# Tuning a nanobody against a ribonuclease P protein

The target was the ribonuclease P protein component from an unclassified Demequina.

Target sequence: MRRGSRSGRKTMVVYVERTGDASSIAGFAVSRAVGVAVVRNRVKRRLRAIAAELLPTLPAGTHLVVRALPPAAGSSYETLRRDLRDAASSALRKASL

Starting nanobody, numbered sequentially rather than by an antibody scheme: QVQLVESGGGSVQAGGSLRLSCVASGDTSSTKIMGWFRQAPGKEREGVAALNLLLGLTYYADSVKGRFTVSLDNAKNTVYLQMNSLKPEDTALYYCAAGKVNFNLKRDTEKVDYWGQGTQVTVSA

The predicted pose of the binder on its target:
Amino acid sequence: MRRGSRSGRKTMVVYVERTGDASSIAGFAVSRAVGVAVVRNRVKRRLRAIAAELLPTLPAGTHLVVRALPPAAGSSYETLRRDLRDAASSALRKASL
Amino acid sequence: QVQLVESGGGSVQAGGSLRLSCVASGDTSSTKIMGWFRQAPGKEREGVAALNLLLGLTYYADSVKGRFTVSLDNAKNTVYLQMNSLKPEDTALYYCAAGKVNFNLKRDTEKVDYWGQGTQVTVSA
């Protein structure tokens, strides 16, 4: 049985699903609530860079979805990085149960 | 270059406890996973426990779950293996392992980038 888990922080919510796939992937959702297109693209680009650091360290077949919240637009890269790592860690622990 | 130095091995009676330490030194910035493998005489090296240094996630072999705990002291670049309720079957040379990418305890020894020299654990009946 495959179940998704999620965990939230100030700047984002992270969803985790373990699949039977050989590789791990990350997806990103940045709604209009985060800002105008330029802002949303910048947030997405930063989240993509952070996820790229994490993906090789995850078990095979891990699917992450990162949903940005409005505070992400004004937050530093390091705040986004900390929030993504903390939320991913929490979501992955829940999925292992 | 990363160097791994294990300590804390020794002899103990069954039911006893030991704590192994692995100090990582050198350029550790790219090391993301640390863990422990062991090899008993006449057997293949097997994974025991691993810790994801970025996310704090831990993984254990089925044979040690509930008895062994892996942990990290960030300030000292040290990973510990607390071994409780030791059995004679736990007798082995224990190796610290480190990697830049995830390694599976059952089959990914080739993804390990650095090995320690090993510390002997002997559990007598």

Every structure and binding effect described here was computed, not measured.

## The CDR2 loop

The first variant carried L54R, and with it the binder was expected to bind less tightly. The binder's L54 had rested against target E53 and L54, whereas the arginine version had no reliable pose. The nearby glutamate might seem a good partner for a positive charge, but leucine's nonpolar surface apparently mattered more.

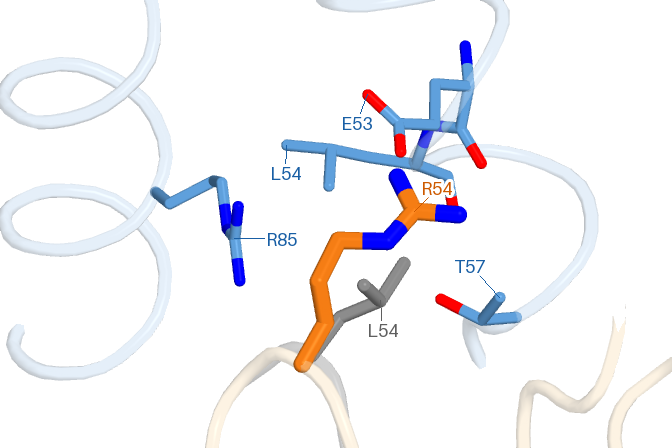
L54R laid onto the earlier pose near target E53, L54, T57 and R85, with the old side chain gray, the new one orange and target residues blue. The close-ups each come from a single predicted structure, whose polar contacts are dashed; a bond that most other predictions lack is treated as absent in the text.

For L55V, predicted binding got worse than in the starting design. Binder L55 had lain against target R85 and S89 and hydrogen-bonded to S89 through its backbone. The variant could not be placed with confidence, perhaps because valine is shorter and branches closer to the main chain.

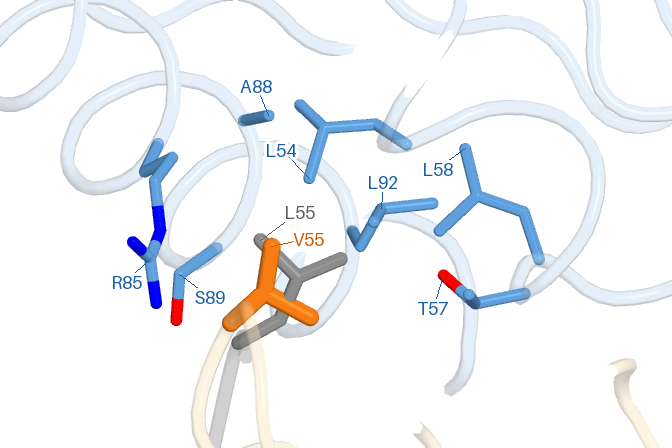
L55V among target L54, R85, S89 and L92.

Given L57F, the binder was predicted to bind the target worse. Its L57 had contacted target L92 and R93, and no dependable arrangement emerged with phenylalanine. A rigid ring may have been too bulky beside that helix.

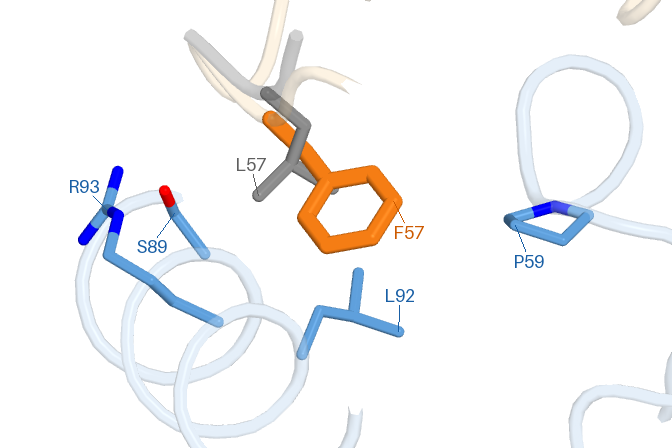
L57F beside target P59, S89, L92 and R93.

With L54Y/L57W/Y59W, the expected grip was weaker. The original residues had touched target E53 and L54, L92 and R93, and P59, respectively. Enlarging all three left the pose uncertain and no single mutation to blame. The starting design remained the current lead.

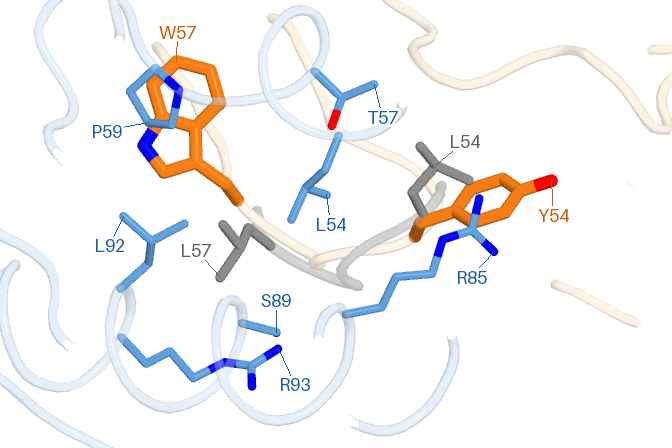
L57W and L54Y with target L54, R85, S89, L92 and R93.

When it came to L57N, modelled binding got much better. Where leucine had leaned on target L92 and R93, asparagine sat against S89 and hydrogen-bonded to both its side chain and its backbone. An amide can both donate and accept hydrogen bonds, which probably suited this serine.

Nearby, binder L55 traded its packing against target S89 for target L54, binder Y59 reached target L97, and binder G56 lost its backbone hydrogen bond to target R93. This variant became the current lead.

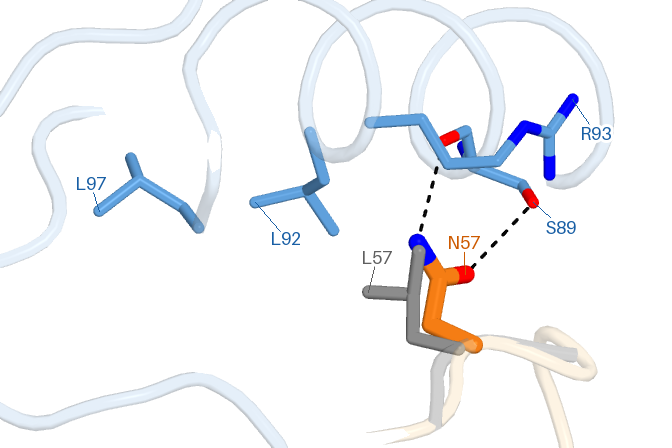
L57N next to target S89, L92, R93 and L97.

Adding L55N to that lead made for a far worse predicted binder. The leucine had nestled against target L54 and R85, with its backbone bonded to S89, and the variant had no trustworthy pose. An amide likely made a poor substitute beside a target leucine and the carbon stem of an arginine.

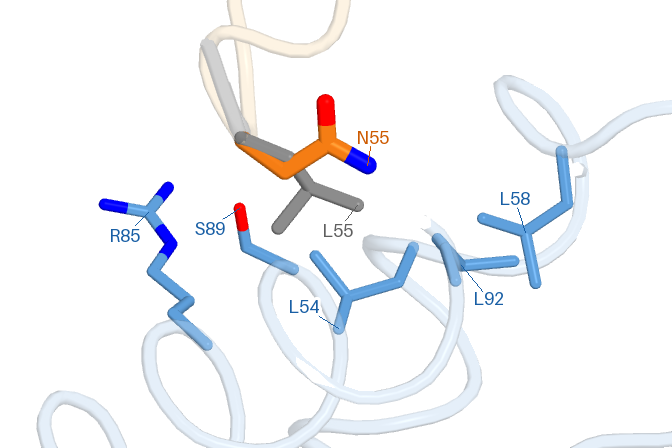
L55N laid onto the earlier pose, near target L54, R85 and S89.

With L54S, the binder was expected to hold on much less tightly. In the current lead, binder L54 only grazed target E53, L54, T57 and R85, yet serine left the complex poorly defined. Such light contacts did not explain so large a loss.

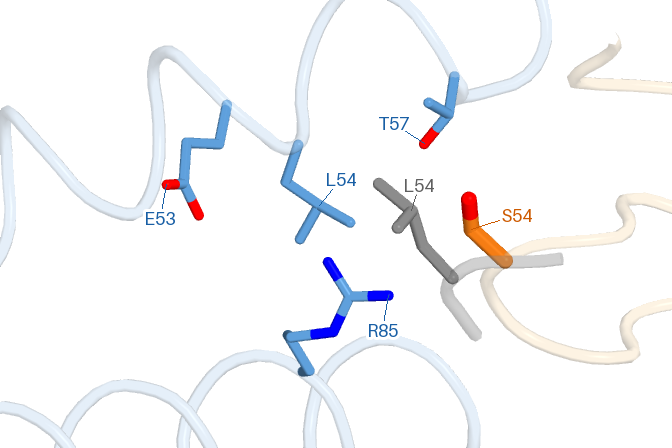
L54S facing target E53, L54, T57 and R85.

For N57L/K106R/T109V, computed binding fell sharply. The variant gave up the amide that had bonded to target S89, and it found no convincing pose. Binder K106 and T109, both in CDR3, had made no lasting target contact, so N57L was the natural suspect, though this variant did not isolate it.

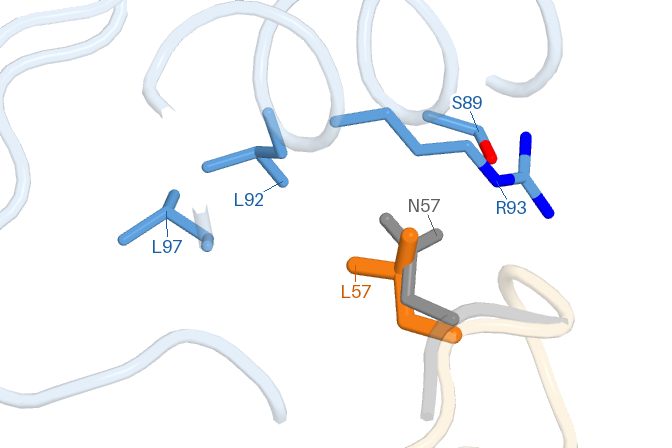
N57L alongside target S89, L92, R93 and L97.

Given N57D, the binder was predicted to fare far worse. No reliable pose replaced the one in which asparagine bonded to target S89. Aspartate has nearly the same shape, but it is charged and cannot donate a hydrogen bond to a backbone carbonyl, which suggested that small size alone was not enough. The L57N design stayed the current lead.

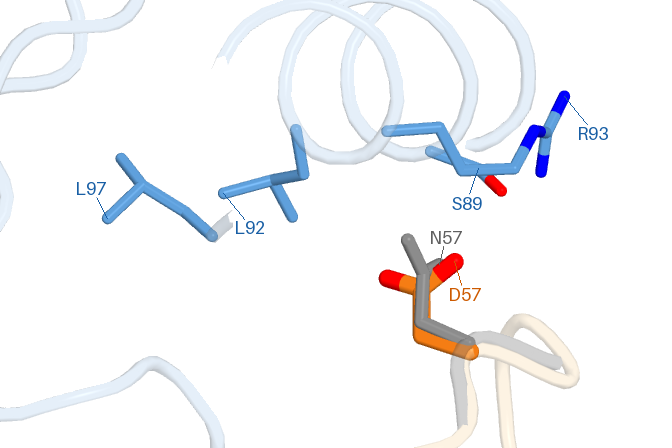
N57D laid onto the earlier pose, near target S89, L92, R93 and L97.

## CDR3 and its neighboring loops

With L105E, the binder was expected to bind more tightly. Neither residue at this CDR3 position touched the target steadily. Elsewhere, binder N102 gained a hydrogen bond to the backbone of target T57, while binder V101 eased away from target P56. Swapping a greasy side chain for an acid may have suited this arginine-rich target, but the contacts offered no direct explanation. L105E joined L57N in the current lead.

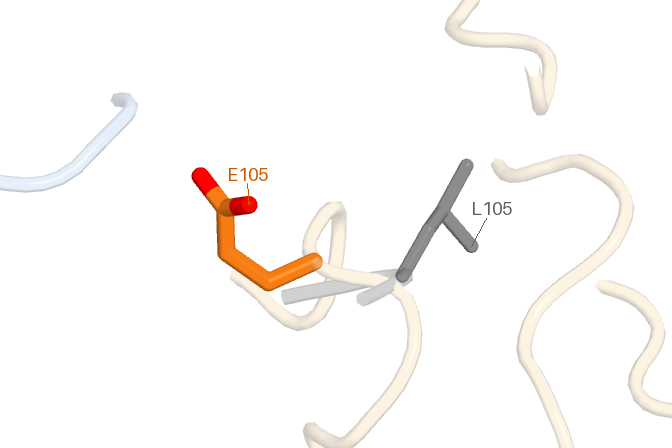
L105E, with no target residue close enough to be drawn.

In the case of I33L/N102P/N104L, predicted binding got much worse. Binder residue 33, in CDR1, still met target T57, and L104 made fuller contact with target P59. Binder P102 lay against target P56, T57 and L58, but lacked N102's hydrogen bonds to the P56 and T57 backbones. Proline has no backbone NH to donate, a plausible cause that could not be separated from the other mutations.

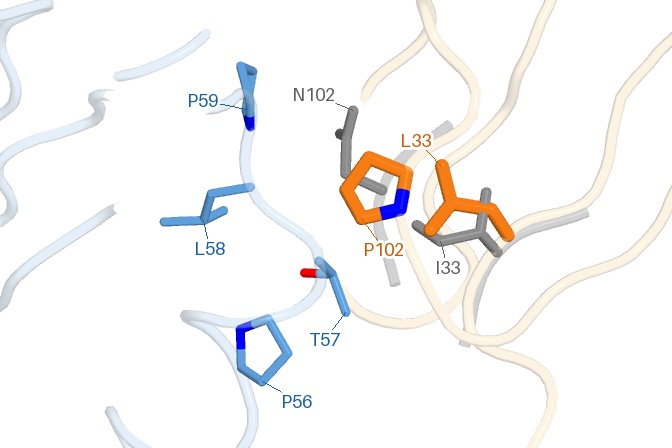
N102P and I33L by target P56, T57, L58 and P59.

A binder given N52Y/L54A/V101A was predicted to bind far more weakly. Its N52 had hydrogen-bonded to target T57, its L54 had covered target E53 and L54, and its V101 had brushed target P56. The variant's position on the target was unresolved, and crowding by tyrosine or lost packing at the alanines could have contributed.

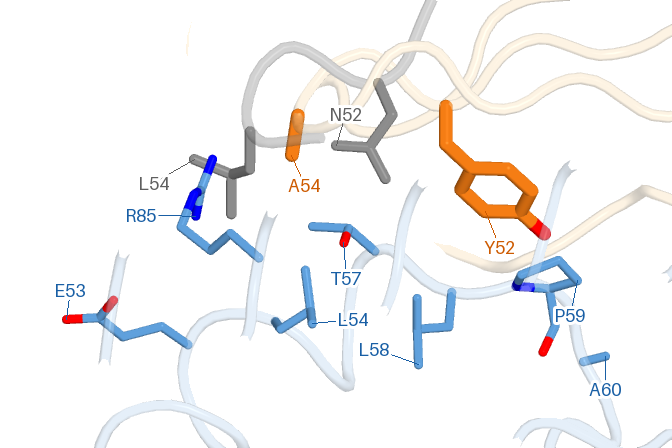
L54A and N52Y near target E53, L54, T57 and P59.

With N102D/N104S/K106R, tighter binding was expected. Binder D102 kept the main-chain hydrogen bond with target P56 and the packing against T57 and L58, though not the bond to T57's backbone. Binder S104 only skimmed target P59, as asparagine had, and residue 106 still had no steady partner. These contacts did not account for the gain, and all three mutations entered the current lead together.

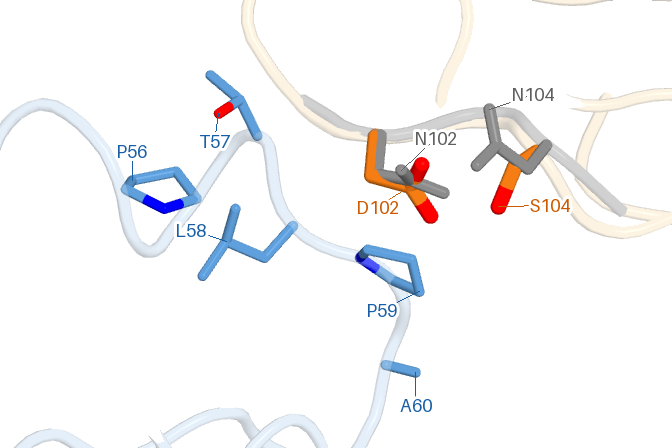
N102D and N104S along target residues P56 to A60.

## Across the CDR2 and CDR3 surface

As for L54W/Y59F/D102G, modelled binding dropped steeply. Binder W54 kept leucine's partners and added target R81 and R85. Binder K32 also gained a salt bridge to target E53, and binder L55 settled against target S89.

However, binder F59 lacked the hydroxyl to bond with the backbone of target L97. Binder G102 kept its main-chain bond to target P56 but lost the packing against T57 and L58. Those losses, or a poor fit for tryptophan, may have outweighed the new contacts.

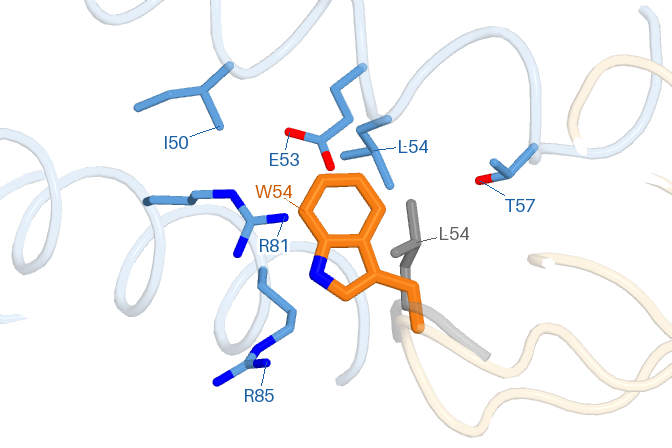
L54W among target E53, L54, R81 and R85.

Given V101G/D102N/S104D, the binder was predicted to bind much worse. Its N102 recovered the hydrogen bond to the backbone of target T57, G101 stayed in faint contact with target P56, and D104 grazed target A60 instead of P59. Binder Y59 also lost its packing against target P59. Glycine may have loosened CDR3, but the individual effects were not separated.

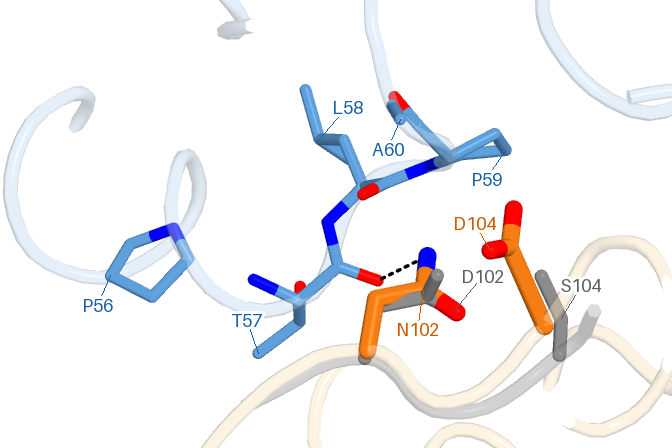
D102N and S104D beside target P56, T57, P59 and A60.

With L55W, the expected hold on the target was far weaker. Leucine had fitted against target L54 and R85 while its backbone bonded to S89, and tryptophan yielded no credible pose. Smaller, polar and larger replacements had now all lost ground, suggesting that this site favored both leucine's shape and its nonpolar character.

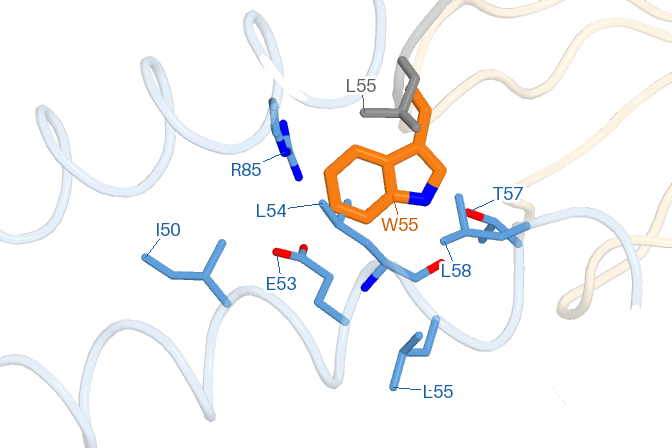
L55W laid onto the earlier pose, near target I50, E53, L54 and R85.

When it came to N57L/D102N/E105L, computed binding got much worse. Binder L57 returned to target L92 and R93 without the hydrogen bonds to S89, and binder Y59 lost its packing against target L97. Binder N102 made the same contacts as aspartate, while L105 gave up glutamate's glancing contact with target R18. The current lead was kept.

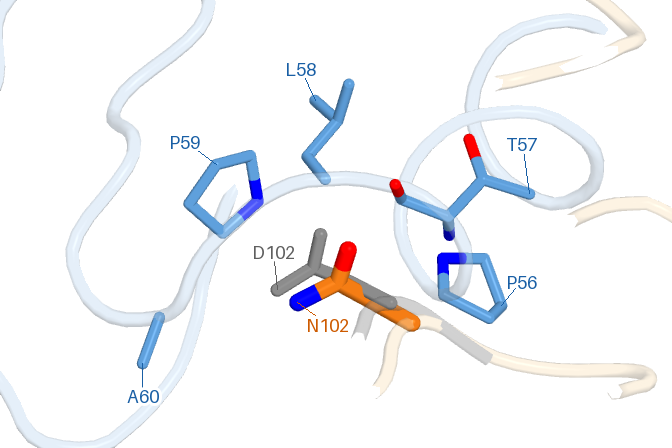
D102N with target P56, T57, L58, P59 and A60.

Given N57L alone, the binder was predicted to bind worse. Leucine again touched target L92 and R93 and forfeited the bonds to S89. A new backbone hydrogen bond from binder L54 to target R85 did not compensate, nor did packing of binder L55 against target S89 and binder D102 against target P59. The loss was milder than in the preceding variant, suggesting that D102N, E105L or both had added to that decline.

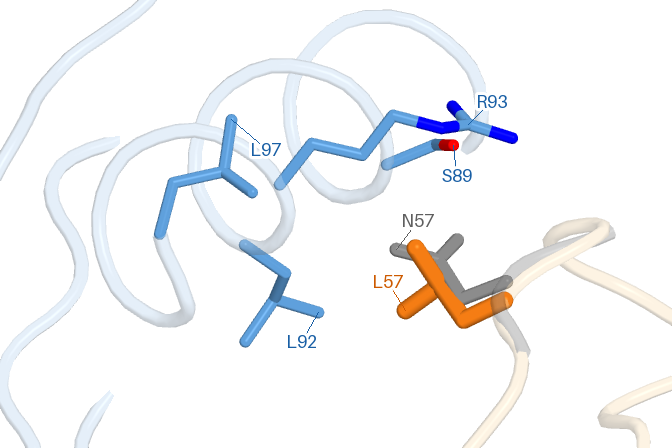
N57L near target S89, L92, R93 and L97.

## The interface as a whole

The best design overall carried L57N/N102D/N104S/L105E/K106R and was predicted to bind far better than the start, with a confidently modelled interface.

Final sequence: QVQLVESGGGSVQAGGSLRLSCVASGDTSSTKIMGWFRQAPGKEREGVAALNLLLGNTYYADSVKGRFTVSLDNAKNTVYLQMNSLKPEDTALYYCAAGKVDFSERRDTEKVDYWGQGTQVTVSA

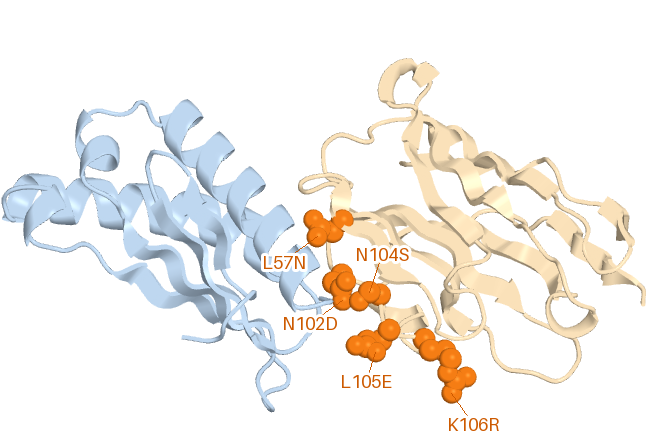
The final complex, with the target pale blue, the binder pale orange and side chains that differ from the start as orange spheres.

The predictions favored a CDR2 that mixed medium-sized nonpolar residues with well-placed hydrogen bonds. The clearest preference was for asparagine at binder position 57, bonded to target S89. Leucines were favored at 54 and 55, against the target's helical E53, L54 and R85. Binder N52 bonded to target T57, which CDR1's K32 and I33 also touched, and binder Y59 engaged target P59 and L97, although none of these supporting residues was changed alone.

In CDR3, the predictions favored a residue at 102, such as aspartate or asparagine, with a backbone NH for target P56 and a side chain to rest against T57 and L58. Glutamate was preferred over leucine at 105, despite having little contact with the target.

They argued against leucine, aromatics or aspartate at binder position 57, and against replacing the leucines at 54 and 55. More tentatively, they disfavored proline or glycine at 102. Extra bulk was no shortcut: every variant that put a larger aromatic residue into CDR2 was predicted to bind worse.